# Substitutions in a minibinder against UPF0303 protein E7Y32_06505

The target was UPF0303 protein E7Y32_06505.

Target sequence: MSDAPAPSPDYDPDSADPQPPGALAALIGRILTEIDELQFESFSKDDALELGFLLVELGRQRSHPIAIDITKGEQVLFHAALEGATPDNERWIRAKQRTASRYEVPSLLVGLRARAAGRRIEDNAWFDQQEFAAHGGSFPIYLRGTGAVGTVTVSGLPQKADHELVVEALTEFLGGRGARGG

Starting minibinder sequence: MKNEITVEELIGVFETYRDNNLKTRGLDSVSDEQIEHMVSQISKANGEEDRAEEHLAIVRKYLQ

Computed backbone of the complex, before any changes:
Amino acid sequence: MSDAPAPSPDYDPDSADPQPPGALAALIGRILTEIDELQFESFSKDDALELGFLLVELGRQRSHPIAIDITKGEQVLFHAALEGATPDNERWIRAKQRTASRYEVPSLLVGLRARAAGRRIEDNAWFDQQEFAAHGGSFPIYLRGTGAVGTVTVSGLPQKADHELVVEALTEFLGGRGARGG
Amino acid sequence: MKNEITVEELIGVFETYRDNNLKTRGLDSVSDEQIEHMVSQISKANGEEDRAEEHLAIVRKYLQ
């Protein structure tokens, strides 16, 4: 847990540079592993507060100019804007959140799967770019046995870093809980 | 449908998914059940759930 491996230097969706061969496949495979591992047995309002505070702590320690949202169903359970976050981050949060909710996978994965198929998500007639963003930073809250019931969303860093921060927080939160019951 | 995953992409995603799982769990190999799960998830992620059986056959042949 404390020895989490360094992030893979694989595919960077924001880079104009040539990507290493197989980098996109590697990132997709990593996200699928994250989905399998980051499952909640239950998710209460208190859990949302604690997870939100963990994200705030991580962001403040690293001076990240991020906004954070945790929503279950139609109810916002936690929302914060750290120093340096802007109103544009709020629009990105909602757009990423809508994408993760609609497809029931992390918003980063939605964008990547279109690229793997040689298409762009915005080429789909039903994808409204004004309301949805297939960019990293929103991760479904999965309940084991139920599926996606909410989202955890961060905006303010490059999209892959937004995604990775959410994953880091989920990993730390769930790892602390799992160790208790053994 | 223009979303068809290629064999090379399928194998690449599977290998990464498998290798990450093995590393996380401290295991030397994945079971046949785990392979089926992983391939099903790849098919779903690519919007090709209806081709999961075909994808599984490809991965199993590759692993032989």

Every structure and binding outcome described here came from computation rather than experiment.

## Step 1: Thr16→Gly and Asn46→Phe

Thr16→Gly with Asn46→Phe, compared with the starting design, was predicted to enhance affinity greatly. Binder Asn46 had only grazed target Arg113 and Ala116, whereas Phe46, on the second helix, packed against both and against target Ile28. On the first helix, Gly16 gave up threonine's packing on target Ala26 and Gly29, while binder Tyr17 gained target Gly29 and binder Asn20 gained target Arg30.

The ring may have buried nonpolar surface while glycine allowed a closer approach, but neither was tested alone. Both were carried forward as the running best.

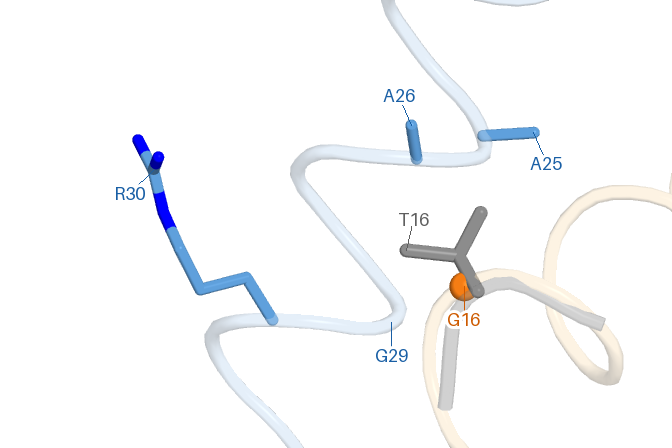
Thr16→Gly near target Ala26 and Gly29, with the old side chain gray, the new one orange and target residues blue. Dashes in these pictures mark polar contacts in a single prediction; a bond that most other predictions lack is treated as absent in the text.

## Step 2: Tyr17→Phe and Asn20→Arg

Tyr17→Phe and Asn20→Arg, applied to the running best, yielded a much looser predicted binder. Binder Tyr17 had lain across target Gly29, Leu32, Thr33 and Asp36, hydrogen-bonding to Asp36, and binder Asn20 had rested on target Arg30 and Thr33. The variant could not be placed reliably. Losing the tyrosine hydroxyl or bringing a positive charge beside target Arg30 could each have contributed.

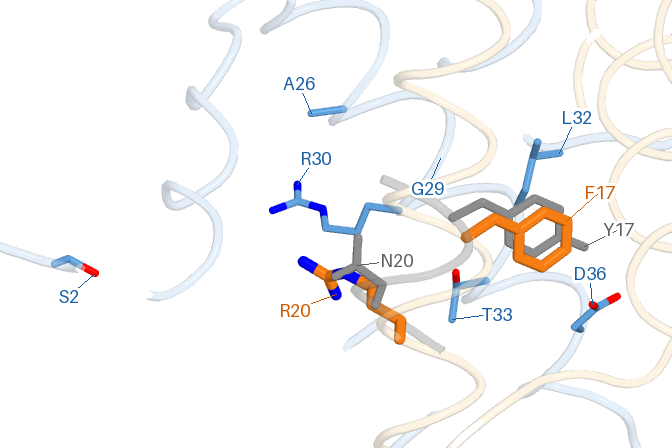
Tyr17→Phe and Asn20→Arg with target Arg30, Leu32, Thr33 and Asp36.

## Step 3: Glu9→Val and Val13→Tyr

The Glu9→Val, Val13→Tyr variant, set against the running best, was modelled as a far weaker binder. Binder Val13 had packed against target Ala25 and Ile28, while binder Glu9 made only marginal contact. No dependable complex emerged. Tyrosine may have been too bulky for the valine's space, although its effect could not be separated from the loss of glutamate.

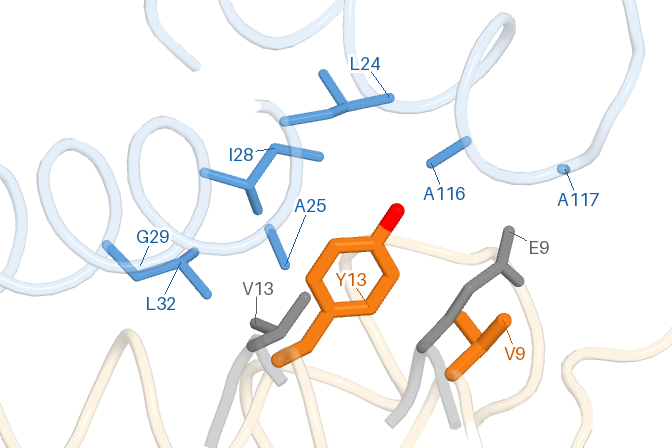
Val13→Tyr and Glu9→Val with target Ala25, Ile28, Ala116 and Ala117.

## Step 4: Val13→Ala and Asn20→Ala

As far as predicted binding went, Val13→Ala with Asn20→Ala was strongly detrimental. Both substitutions shortened side chains that had leaned on the target, one at Ala25 and Ile28, the other at Arg30 and Thr33. The binder's position became uncertain, perhaps because its first helix had lost too much support.

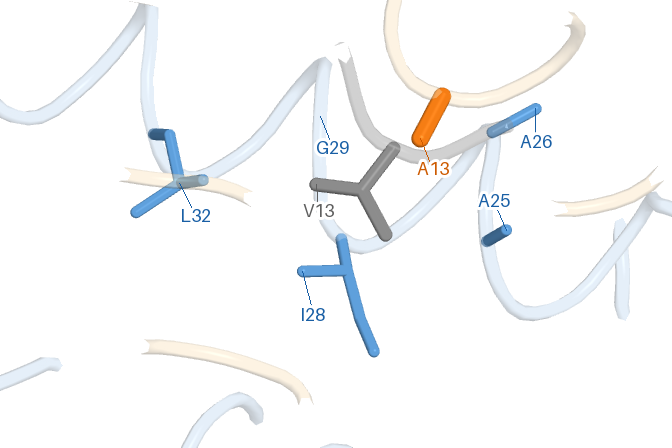
Val13→Ala with target Ala25, Ile28 and Gly29.

## Step 5: Tyr17→Leu and Lys23→Tyr

Tyr17→Leu with Lys23→Tyr, compared with the running best, was predicted to reduce affinity sharply. Binder Lys23 had held no steady contact, but Tyr17 had supplied broad packing and a hydrogen bond to target Asp36. Leucine has neither a flat ring nor a hydroxyl, which made it a plausible cause, though there was no trustworthy bound structure to inspect.

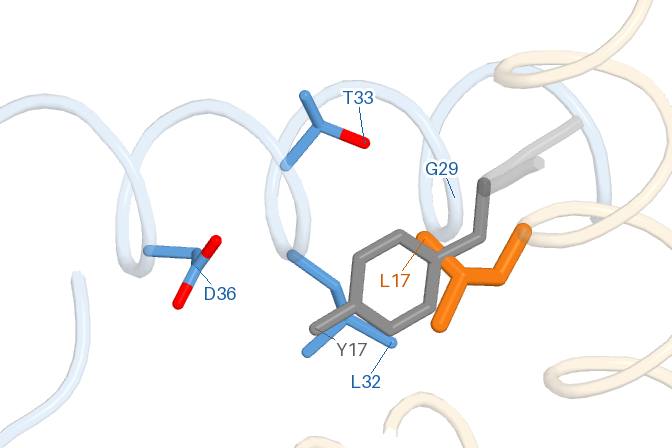
Tyr17→Leu with target Gly29, Leu32, Thr33 and Asp36.

## Step 6: Val13→Ala

Val13→Ala, applied alone, yielded a much looser predicted binder, with no well-defined position on the target. Trimming this valine was therefore enough to cause a loss like that in step 4. In this background, its packing against target Ala25 and Ile28 appeared important for seating the first helix.

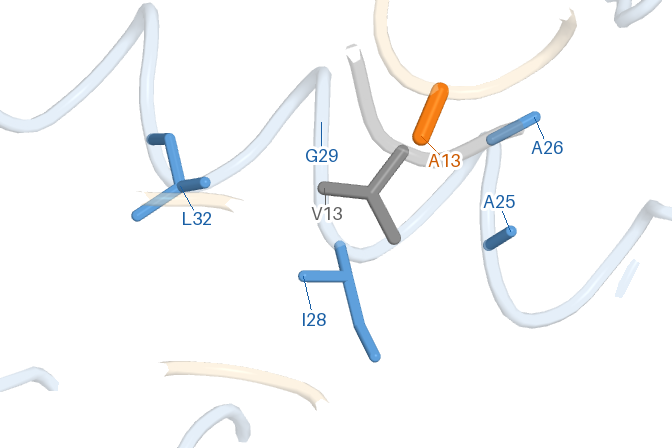
Val13→Ala beside target Ala25, Ala26, Ile28 and Leu32.

## Step 7: Lys23→Arg and Ile42→Lys

The Lys23→Arg, Ile42→Lys variant, set against the running best, was computed to be a far weaker binder and could not be positioned with confidence. Arginine preserved the charge at binder position 23. Lysine replaced a second-helix isoleucine that had just brushed target Leu32, so it may have put a charge in nonpolar surroundings. The sparse original contacts did not explain so large a loss.

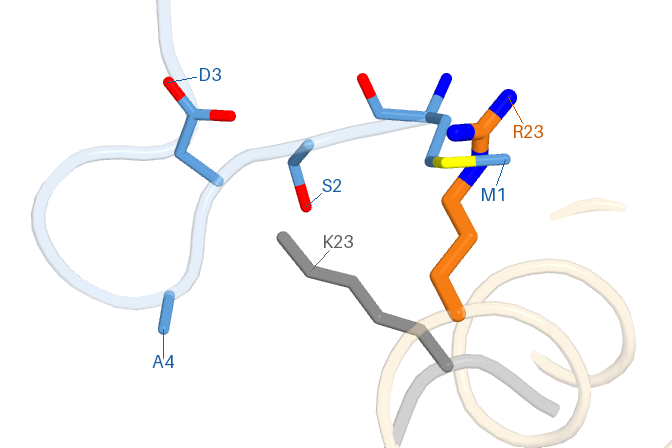
Lys23→Arg near target Met1, Ser2, Asp3 and Ala4, with the variant laid onto the earlier design's pose.

## Step 8: Asn3→Trp

For predicted binding, Asn3→Trp was about neutral. Binder Asn3, in a loop, had skimmed target Ala117 and Arg119. Tryptophan packed on both and reached target Ala114, Ile121 and Trp126. The contacts did not explain why this broader footprint brought no clear gain, and the substitution was not kept.

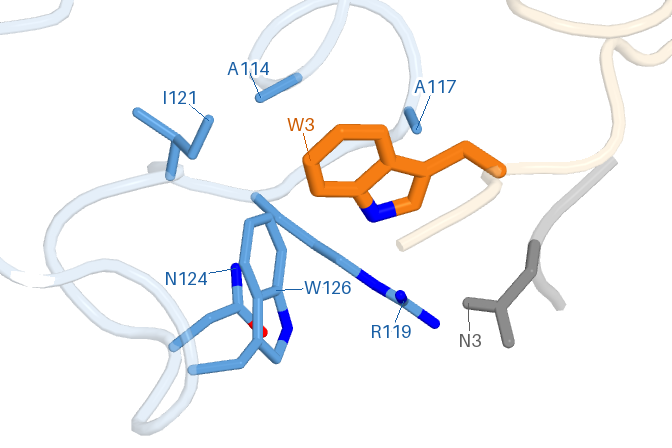
Asn3→Trp with target Ala117, Arg119, Ile121 and Trp126, with the old binder laid onto the new pose.

## Step 9: Lys23→Tyr

Lys23→Tyr, compared with the running best, was predicted to reduce affinity. The tyrosine settled against Pro5 in a target loop, where lysine had lacked a consistent partner, so the contacts alone did not account for the loss. The result also meant that step 5 could not be attributed to Tyr17→Leu alone.

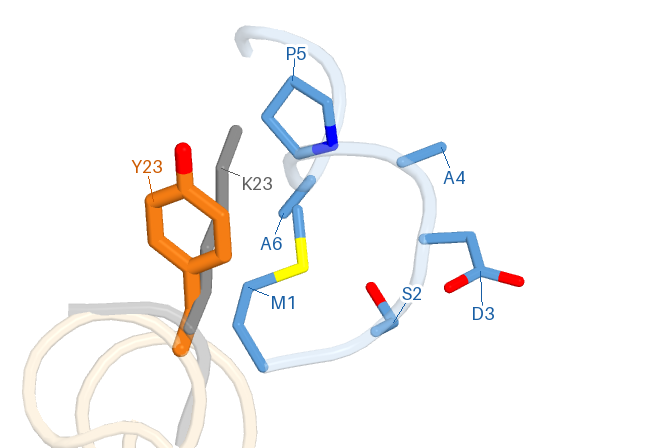
Lys23→Tyr with target Asp3, Ala4, Pro5 and Ala6.

## Step 10: Arg25→Tyr

Arg25→Tyr yielded a binder predicted to be roughly equivalent to the running best. Both the old and new side chains only grazed target Glu37. Binder Asn21 gained a hydrogen bond to target Thr33 while binder Tyr17 lost its backbone hydrogen bond to that residue, possibly an even trade. The running best was unchanged.

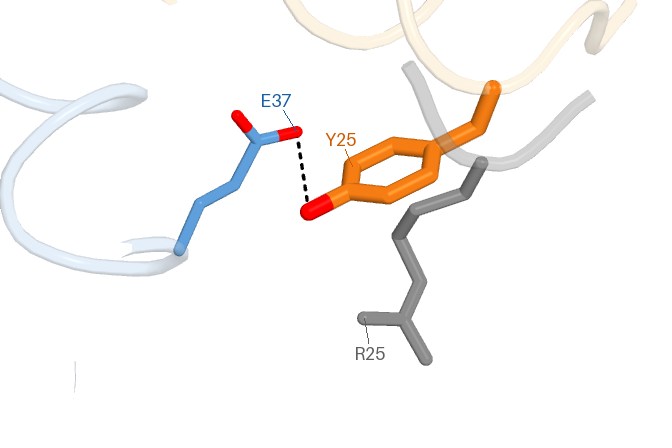
Arg25→Tyr with target Glu37.

## Step 11: Val13→Ala and Asn20→Ser

The Val13→Ala, Asn20→Ser variant, set against the running best, was modelled as a weaker binder. Packing gave way to light contact at both binder positions: Ala13 with target Ala25, Ile28 and Gly29, and Ser20 with target Arg30 and Thr33. The shorter side chains probably filled the interface less well. Why the loss was milder than with Val13→Ala alone remained unclear.

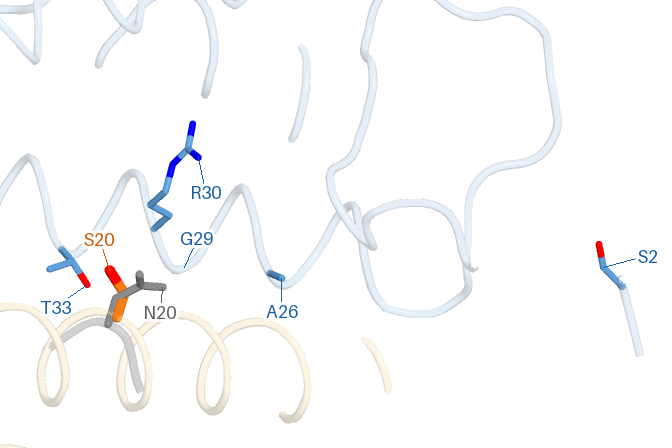
Asn20→Ser with target Gly29, Arg30 and Thr33.

## Step 12: Gly12→Ala and Val13→Ala

As far as predicted binding went, Gly12→Ala with Val13→Ala was strongly beneficial. Binder Gly12 had scarcely reached target Ala25, whereas Ala12 packed against target Gly22. Binder Ala13 kept target Ala25 but gave up Ile28. On the second helix, binder Ala45 gained packing on target Leu32, while target Arg113 lost its backbone hydrogen bond with Ala45 and its packing with binder Phe46.

This variant differed from step 6 only by Gly12→Ala, so that added methyl group reversed the outcome in the presence of Ala13. It may have steadied the helix, as alanine often does relative to glycine, while filling space beside target Gly22. Both alanines entered the running best.

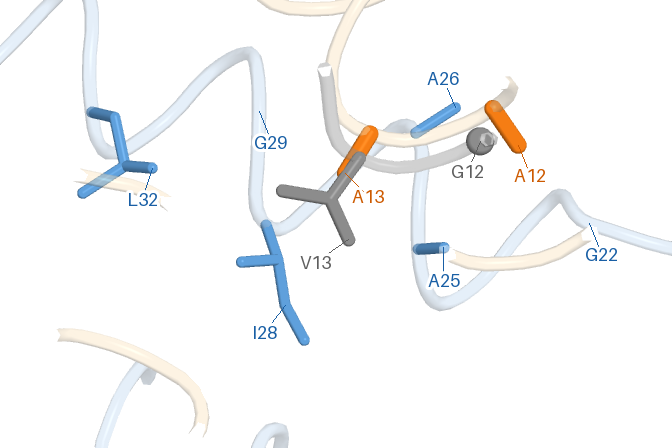
Val13→Ala and Gly12→Ala with target Gly22, Ala25 and Ile28.

## Step 13: Arg25→Tyr and Phe46→Tyr

Arg25→Tyr with Phe46→Tyr, compared with the running best, was predicted to reduce affinity greatly, and no reliable complex was obtained. Arg25→Tyr had been neutral in an earlier background, which pointed tentatively to position 46. Binder Phe46 had rested against target Ile28 and Ala116, whose nonpolar side chains would offer a tyrosine hydroxyl no partner.

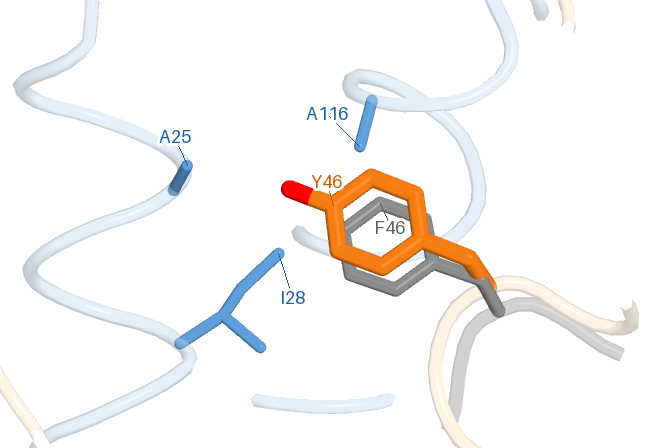
Phe46→Tyr with target Ala25, Ile28 and Ala116.

## Step 14: Glu9→Val and Ala12→Tyr

Glu9→Val and Ala12→Tyr, applied to the running best, yielded a looser predicted binder. Binder Val9, like the glutamate, only brushed target Ala25 and Ala116. Binder Tyr12 kept target Gly22 and added Pro21, but binder Ala45 lost its packing on target Leu32. The large ring may have shifted the binder, though neither substitution was isolated.

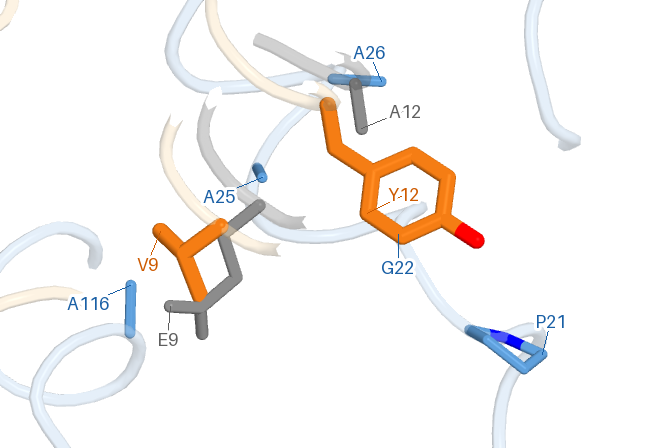
Ala12→Tyr and Glu9→Val with target Pro21, Gly22, Ala25 and Ala116.

## Step 15: Glu9→Lys and Tyr17→Arg

The Glu9→Lys, Tyr17→Arg variant, set against the running best, was computed to be a far weaker binder, without a credible bound arrangement. Arginine could in principle pair with target Asp36, but would probably not reproduce the tyrosine ring's packing over target Gly29, Leu32 and Thr33. The charge reversal at binder position 9 may also have mattered.

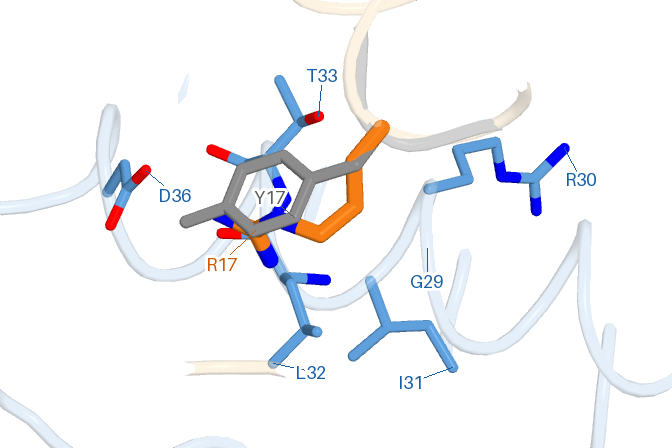
Tyr17→Arg near target Gly29, Leu32, Thr33 and Asp36, with the variant laid onto the earlier design's pose.

## Step 16: Thr24→Phe

For predicted binding, Thr24→Phe was beneficial. Binder Thr24, late in the first helix, had packed only on target Glu37, whereas phenylalanine also covered target Thr33 and Leu38. Binder Asn21 gained a backbone hydrogen bond to target Thr33 and a hydrogen bond to target Glu37, against which binder Arg25 now packed. Binder Ala45 lost its packing on target Leu32. The ring's longer nonpolar reach seemed to seat this end of the helix more closely, and it was kept.

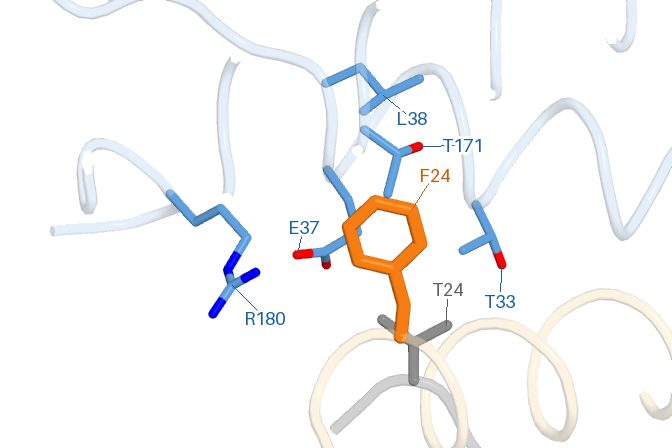
Thr24→Phe with target Thr33, Glu37, Leu38 and Thr171.

## The final design

The best design overall came from step 16 and carried Gly12→Ala, Val13→Ala, Thr16→Gly, Thr24→Phe and Asn46→Phe. It was predicted to bind far better than the start, and its interface was modelled with confidence.

Final sequence: MKNEITVEELIAAFEGYRDNNLKFRGLDSVSDEQIEHMVSQISKAFGEEDRAEEHLAIVRKYLQ

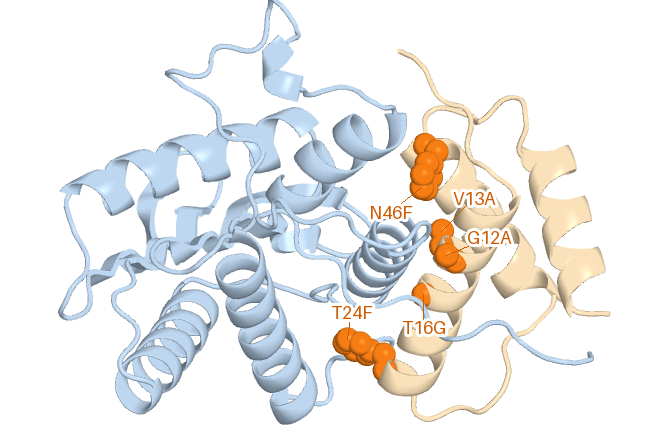
The whole final complex, with the target pale blue, the binder pale orange and side chains that differ from the start as orange spheres.

## What this target wants from a binder

The predictions favored a binder helix with small residues facing target Gly22, Ala25 and Gly29: alanine at positions 12 and 13 and glycine at 16, although Gly16 was never assessed separately from Phe46. Ala13 was favored only alongside Ala12; next to Gly12, valine did better.

Aromatic side chains carried much of the remaining modelled interface. Binder Tyr17 covered target Gly29, Leu32 and Thr33 and hydrogen-bonded to Asp36. Binder Phe24 lay over target Thr33, Glu37 and Leu38, and binder Phe46 met the nonpolar patch of target Ala25, Ile28 and Ala116. Around them, binder Asn20, Asn21, Arg25 and His37 supplied polar partners for target Arg30, Thr33, Asp36 and Glu37.

The predictions disfavored tyrosine at binder position 23. They also disfavored variants that replaced Tyr17 or Asn20, put tyrosine at 12, 13 or 46, or put lysine at 42, though that evidence came from paired substitutions. Extra contact was not sufficient in itself: a ring added at position 3 or 23 brought no predicted gain, whereas one at 24, extending the main interface, did.